The target is the probable dual specificity protein phosphatase DDB_G0269404 from Dictyosteliaceae.

Target sequence: MAKNKDDEESYCGGGGYWDMVEDLEEEICFDAQEVIPNLYIGSISAATCTTSLKEHKITHILSISTNPPKIKEFTTLCINIEDESQKDISSYFQQCHGFIENGRKLGGILVHCSAGVSRSASVVISYLMSVFFKPFWYCMQYLRNIRPCIQPNTGFINQLINYEATILKNQNVISTTTTTTTTTTITKKKLISNDCNNDDNSSGGSGGGMES

Starting minibinder, 76 residues: SKTISEKNMSIEERIENFPYFYEKMEEFVLEFVELGSSKEELFRDFYNFVKEKGLSDEMTEKRMKTLSDYLEYLGL

This is the structural model for those sequences.
Amino acid sequence: MAKNKDDEESYCGGGGYWDMVEDLEEEICFDAQEVIPNLYIGSISAATCTTSLKEHKITHILSISTNPPKIKEFTTLCINIEDESQKDISSYFQQCHGFIENGRKLGGILVHCSAGVSRSASVVISYLMSVFFKPFWYCMQYLRNIRPCIQPNTGFINQLINYEATILKNQNVISTTTTTTTTTTITKKKLISNDCNNDDNSSGGSGGGMES
Amino acid sequence: SKTISEKNMSIEERIENFPYFYEKMEEFVLEFVELGSSKEELFRDFYNFVKEKGLSDEMTEKRMKTLSDYLEYLGL
Repeated sequence: MAKNKDDEESYCGGGGYWDMVEDLEEEICFDAQEVIPNLYIGSISAATCTTSLKEHKITHILSISTNPPKIKEFTTLCINIEDESQKDISSYFQQCHGFIENGRKLGGILVHCSAGVSRSASVVISYLMSVFFKPFWYCMQYLRNIRPCIQPNTGFINQLINYEATILKNQNVISTTTTTTTTTTITKKKLISNDCNNDDNSSGGSGGGMES
Repeated sequence: SKTISEKNMSIEERIENFPYFYEKMEEFVLEFVELGSSKEELFRDFYNFVKEKGLSDEMTEKRMKTLSDYLEYLGL
């Protein structure tokens, strides 16, 4: 029973008492986690918890949604994209990263989508890759350790892997270390085994280096 | 601020165990692949390693979940 996901976003609003439901939503429905200083990831429930947003000093909201909340007290950016594998989310990464940087410097920023699982996770993972200079899977697991329910759709995952190649090309100093390539080494060994199995494994240690 | 590297060092103090255990997990998985050990041995050995490092039960569970997800990602 793999119940590591924290699925609180849908539970706000139970109760059946209108005044209590509104108060409860404002007090307990901040479905968001801090990823790095001043950067939060969450669901639309967090984006509508105005009291909690202010308590966490959030001033900026990045919405990756076709139905963003309308919140006048915050600086907002909305990326209108559906959570579908065929949609091009990577074309928005540079714009989103700029907004995230500004939000983190000027206060705090929430990056959200509907459930905080795929679209917002994809944007945040891409940002982490660009500021940590770490591979996709590292940043994915870093974020999953903080918010267990994230699961970008397969098209977004492919786009993040392609984005990884861009990041690694542009970071000369880190690309000379071998520690960031262990996952690539294992993946290459697996693919070679599936195709032809002519790998003699004479390199019993990790092969290291960038894939070619 | 100016430097991603300064932020990375400072931020990793908060979750400083994640980078270390991630790298150790990769080493255990690579050895498992190279030696052909059983998954049961891999999970047991990594669990013992994590417990020897004194993580709480909650953090231990998170590290074991990361291992499970890594194997799924690799198709193993």

Every structure here, like every gain, loss or tie, is computed rather than measured.

## Design 1: Y22I

Y22I replaces a tyrosine in the binder's helix 1 with a branched aliphatic residue. The starting design, our first parent, has no reliable docking position, so Y22 has no contacts to assign. Relative to the parent, the swap makes the predicted interaction neither stronger nor weaker. Docking stays uncertain, so the tie says little about the ring's value, and Y22 stays.

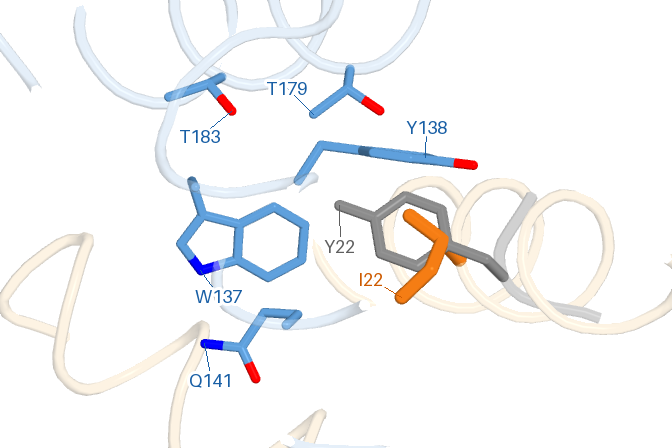
Y22I, with the old side chain in gray, the new one in orange, and target W137, Y138, Q141, T179 and T183 in blue. Throughout, dashed lines are the polar contacts of just the one model drawn; the description keeps to bonds found in a majority of the models.

## Design 2: K7L

K7L trades a binder loop lysine, with no established partner, for leucine. Evaluated for its predicted effect on binding, the swap comes out neutral. Exchanging this charge for a hydrophobic group does not settle the binder onto the target, and the parent is unchanged.

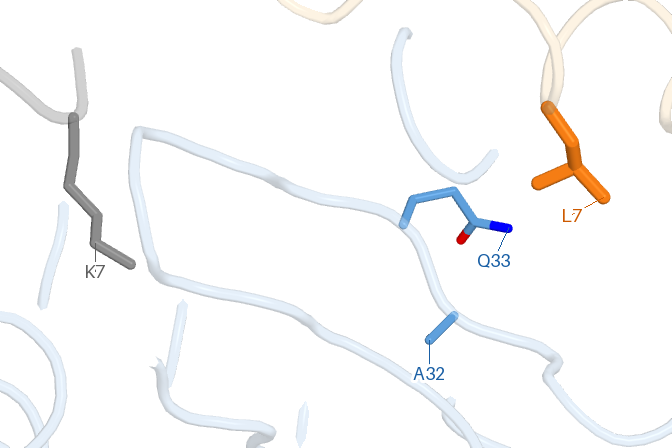
K7L near target A32 and Q33, with the old binder laid onto the new pose.

## Design 3: Y22R

Y22R puts a long, positive side chain in place of the helix 1 tyrosine, whose contacts are undefined. Modelled against the target, the variant shows a loss in affinity and is set aside. Arginine may suit this spot less than an uncharged residue, but there is no dependable complex to check that against.

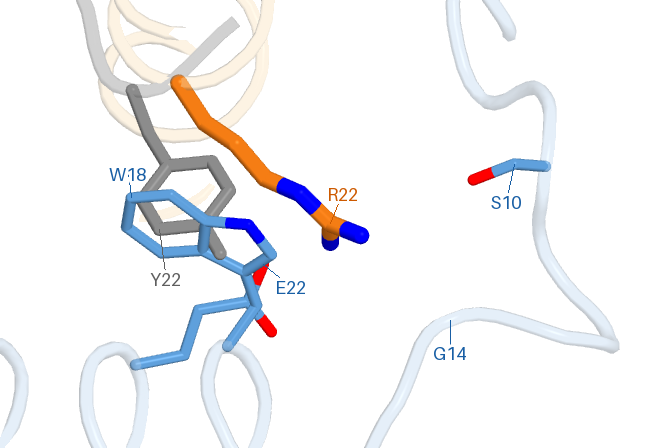
Y22R near target S10, G14, W18 and E22, with the old binder laid onto the new pose.

## Design 4: D69F

D69F turns an aspartate in binder helix 3, also without assignable contacts, into phenylalanine. For this variant the prediction is no gain, no loss. The added aromatic surface produces no convincing binding mode, so D69 remains.

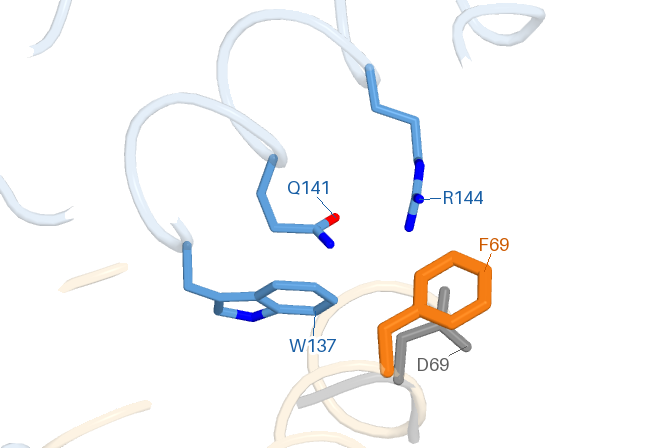
D69F near target W137, Q141 and R144, with the old binder laid onto the new pose.

## Design 5: Y73F

Y73F removes the hydroxyl from a tyrosine in binder helix 3 whose partners are unknown. Compared with the parent, the computed interaction is about as strong as before. Placement is still unresolved, leaving the hydroxyl's role open, and the swap is not kept.

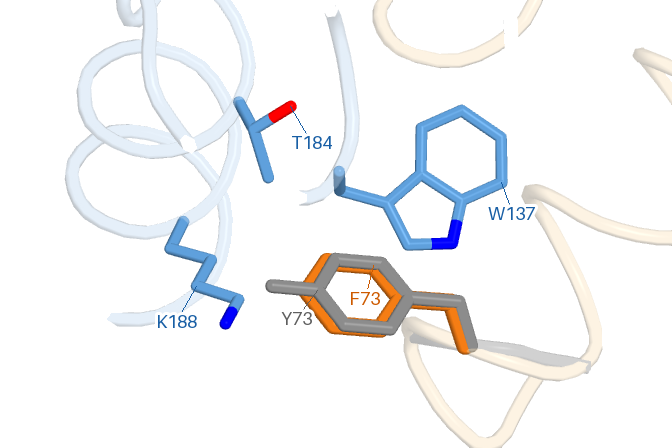
Y73F near target W137, T184 and K188, with the old binder laid onto the new pose.

## Design 6: Y73R

Y73R replaces the same unplaced tyrosine with arginine. The call on predicted binding is unfavorable, and the parent stands. Either the added charge or the missing ring could be responsible, but neither design docks clearly enough to tell.

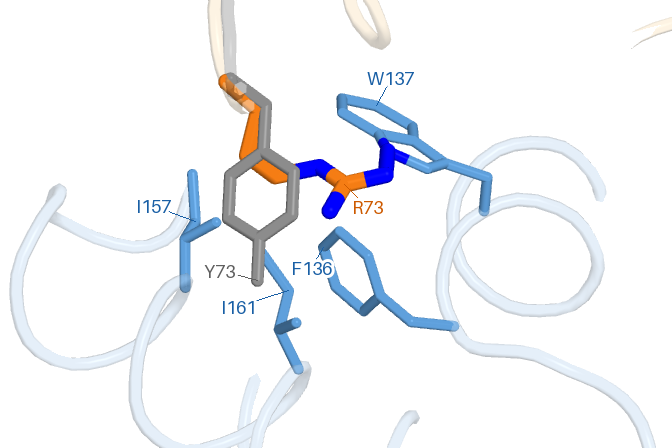
Y73R near target F136, W137, I157 and I161, with the old binder laid onto the new pose.

## Design 7: N17V

N17V exchanges a polar asparagine in binder helix 1, with no defined contacts, for valine. Against the target, this variant shows a large gain in predicted affinity and becomes the parent.

The binder now has a defined pose, yet V17 makes no consistent contact with the target, so direct packing does not explain the gain. Asparagine is a poor helix former, and valine may improve the local structure or the binder's internal packing, helping neighboring side chains face the target.

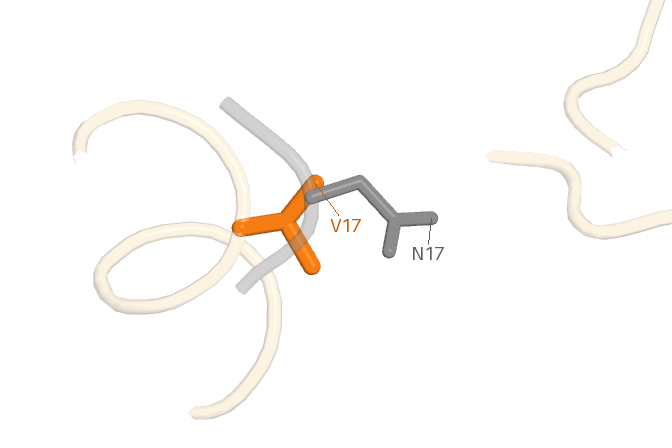
N17V, with no target residue close enough to be drawn.

## Design 8: E26M

E26M puts methionine in place of a helix 1 glutamate that rests against target T179 and T182. This variant is one to drop, as it is expected to bind far worse. The complex loses its defined pose. Methionine has similar reach but no carboxylate, which suggests that this threonine-rich surface prefers a polar or acidic partner.

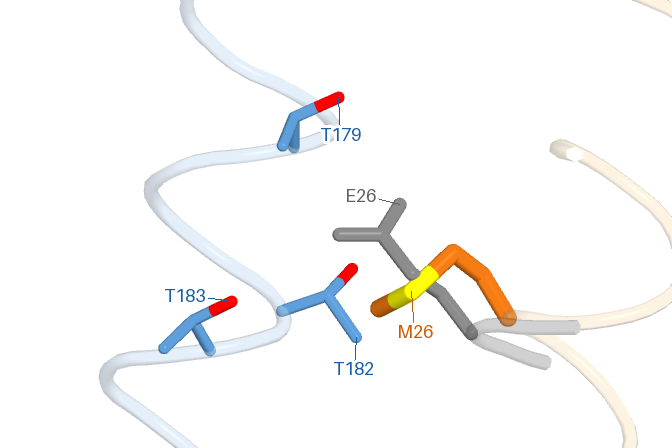
E26M laid onto the earlier design's pose, beside target T179, T182 and T183.

## Design 9: R63Y

R63Y replaces a helix 3 arginine that hydrogen bonds to target N145. Relative to the parent, the swap makes the predicted interaction stronger, so N17V/R63Y goes forward.

Y63 only grazes target N145, and the hydrogen bond is gone, so the contacts do not account for the improvement. Tyrosine may pack better within the binder, or removing a positive charge may help near target R144.

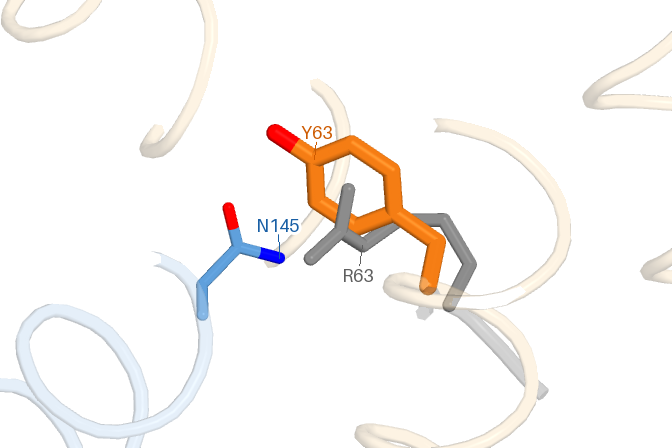
R63Y beside target N145.

## Design 10: Y22M

Y22M substitutes flexible methionine for the binder tyrosine, which in this parent lies against target Y138 and Q141. Assessed for predicted binding, it is strongly unfavorable and is discarded.

M22 keeps target Y138 but touches W137 instead of Q141. Elsewhere, binder R14 gains a hydrogen bond to the backbone of target N145, while binder I11 loses target P37. The flat, rigid ring probably seats helix 1 in a way methionine cannot, with effects reaching several turns away.

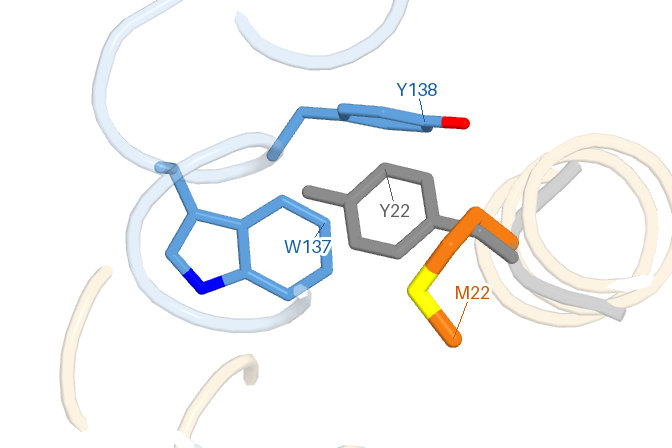
Y22M near target W137 and Y138, with the old binder laid onto the new pose.

## Design 11: F18Y

F18Y adds a hydroxyl to a helix 1 ring nestled among target Y138, Q141, Y142 and N145. The computed result against the target is a large loss in affinity, so F18 stays. No trustworthy pose remains. The site may lack room for the hydroxyl, or may bury it without a hydrogen bond to repay the loss of water.

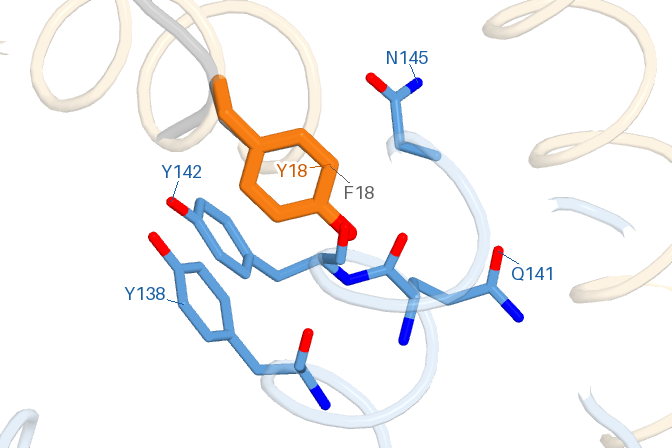
F18Y laid onto the earlier design's pose, among target Y138, Q141, Y142 and N145.

## Design 12: Y22S

Y22S shrinks the binder side chain that meets target Y138 and Q141 to a small, polar serine. This one is a drop, with much weaker predicted binding. The binder no longer finds a clear position. Together with Y22M, this suggests that the docked parent needs the aromatic ring, since neither a hydroxyl nor a flexible hydrophobic chain replaces it.

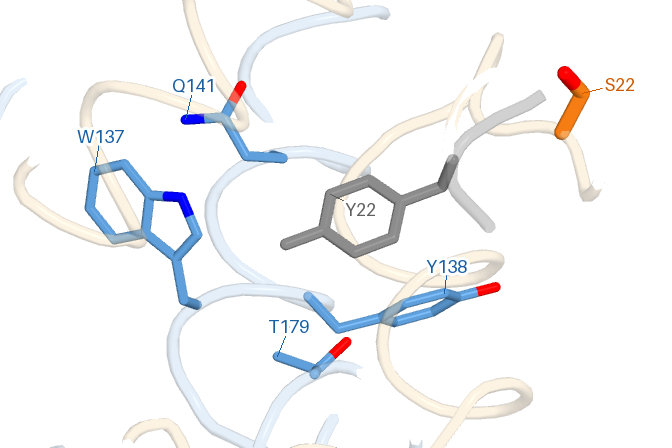
Y22S laid onto the earlier design's pose, near target W137, Y138, Q141 and T179.

## Design 13: I11Y

I11Y enlarges a helix 1 isoleucine that fits against target strand residues E34, V35 and I36 and the following loop residue, P37. Compared with the parent, the modelled interaction is far weaker, and I11 is retained.

The pose shifts, and Y11 packs only against target E34. Compact, branched isoleucine probably matches this largely nonpolar stretch, whereas tyrosine is too long to sit close.

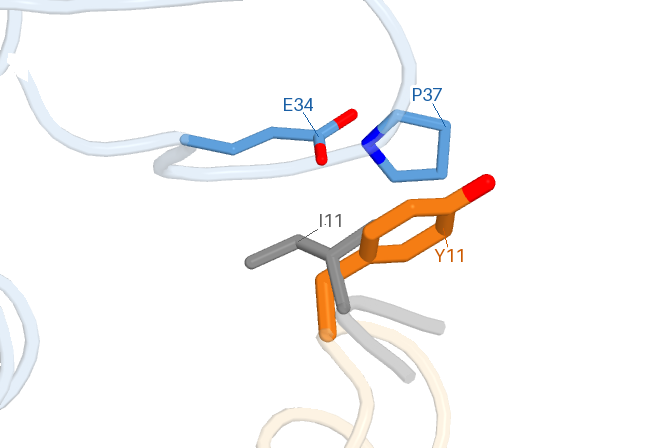
I11Y near target E34 and P37, with the old binder laid onto the new pose.

## Design 14: F18V

F18V puts a small hydrophobic residue where the binder's ring contacts target Y138, Q141, Y142 and N145. The verdict on computed binding is strongly unfavorable, leaving the parent in place. Docking becomes uncertain again. Valine is probably too short to span these residues. With F18Y also failing, the site appears selective for both size and a nonpolar ring edge.

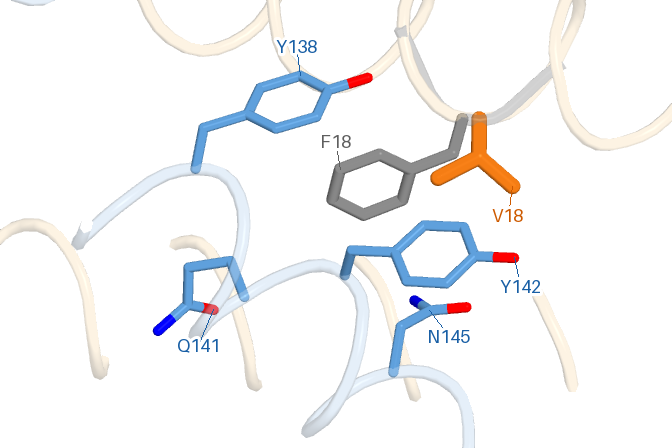
F18V laid onto the earlier design's pose, among target Y138, Q141, Y142 and N145.

## Design 15: Y73R

Y73R returns, now on the N17V/R63Y parent, where the tyrosine leans on target W137. Modelled against the target, the variant shows a large loss in affinity and is not kept.

R73 finds no stable partner, and the binder moves. Binder K62 loses both its packing and its backbone hydrogen bond at target N145, and binder T66 leaves target Q141. Arginine seems to unseat helix 3 well beyond the swapped position.

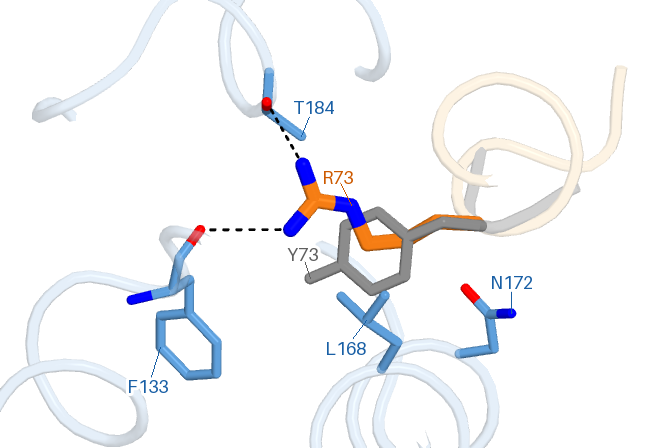
Y73R near target F133, L168, N172 and T184, with the old binder laid onto the new pose.

## Design 16: P19A

P19A replaces a proline inside binder helix 1 that just brushes target Y138. This variant is a keeper, predicted to bind far better, and the parent becomes N17V/P19A/R63Y.

A19 touches target Y138 just as lightly. Binder I15, however, gains packing against target F132, while binder K62 stops packing against target N145. Proline lacks the backbone NH needed for a helical hydrogen bond, whereas alanine readily forms helices. The likely benefit is a more regular helix that presents binder I15, F18 and Y22 better.

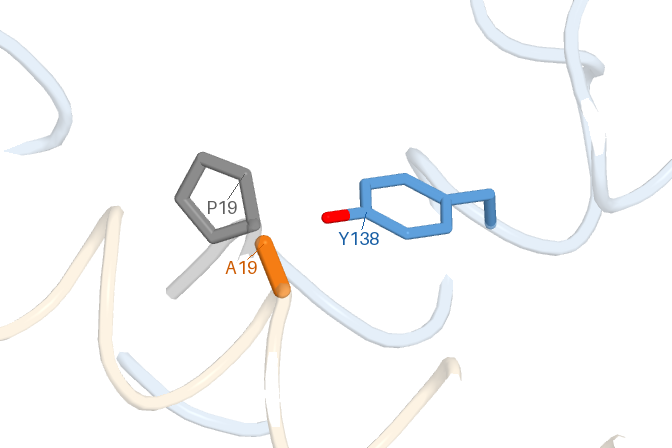
P19A beside target Y138.

## Design 17: Y73E

Y73E puts an acidic side chain where the binder tyrosine meets target W137. Relative to the parent, the predicted interaction is neither stronger nor weaker, so Y73 stays.

The pose shifts, but E73 still lies against target W137, and binder K62 regains packing with target N145. A ring is apparently optional here. With phenylalanine and glutamate tolerated and arginine disfavored, positive charge may be the problem, although these comparisons involve different parents.

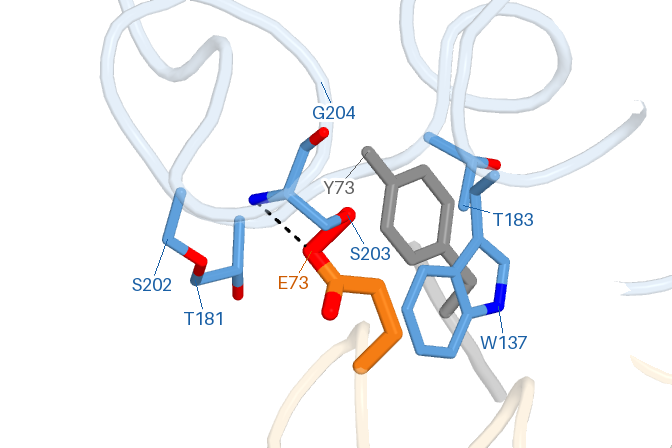
Y73E with nearby target residues, including W137, T181 and T183.

## Design 18: I11Y

I11Y is repeated on the parent carrying P19A, where the isoleucine still contacts target E34, V35, I36 and P37. Evaluated for predicted binding, the swap is strongly unfavorable and is rejected.

Y11 again keeps only target E34. Binder K62 picks up packing against target N145, but binder E12 loses target P37, and the binder's own E34 loses its salt bridge to target K189. The repeated result points to a shape mismatch that P19A does not relieve.

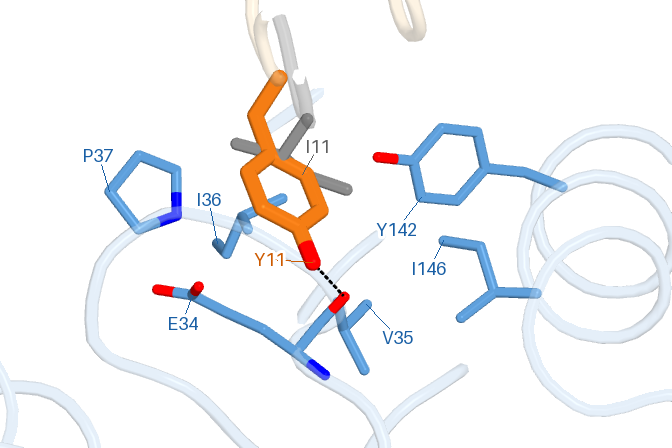
I11Y near target E34, V35, I36, P37, Y142 and I146.

## What the predictions favor

The best design overall is N17V/P19A/R63Y, which has a confidently modelled interface and far better predicted binding than the start.

Final sequence: SKTISEKNMSIEERIEVFAYFYEKMEEFVLEFVELGSSKEELFRDFYNFVKEKGLSDEMTEKYMKTLSDYLEYLGL

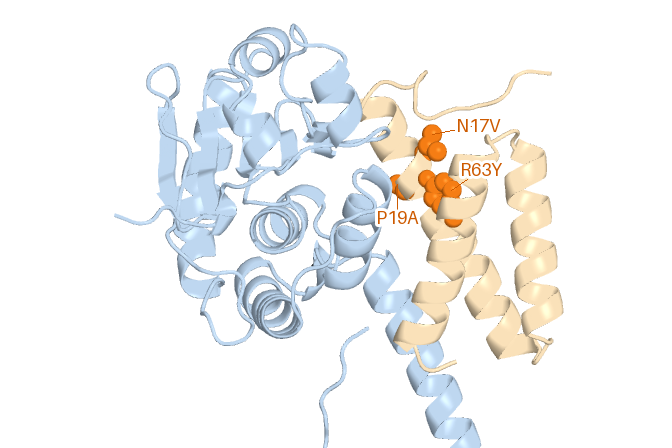
The final complex, with the target in pale blue, the binder in pale orange and side chains that differ from the start as orange spheres.

None of the retained side chains makes substantial target contact. The predictions favor valine at binder position 17, alanine at 19 and tyrosine at 63, plausibly because they support the residues that do.

On binder helix 1, they favor compact, branched I11 against target E34 to P37, and phenylalanine at 18 among target Y138, Q141, Y142 and N145. They also favor aromatic Y22 beside target Y138 and Q141, and polar E26 against target T179 and T182. Binder I15 covers target I36, F132 and Y142, binder V29 and V33 meet target I186, and binder E34 pairs with target K189, though no swap tests these positions.

On helix 3, binder K62 hydrogen bonds to the backbone of target N145, binder D69 forms a salt bridge with target R144, and binder Y70 hydrogen bonds to target T183. Binder position 73 accepts either tyrosine or glutamate against target W137.

The predictions argue against tyrosine at binder position 11, a smaller or hydroxylated side chain at 18, proline at 19, loss of the ring at 22, methionine at 26 and arginine at 73.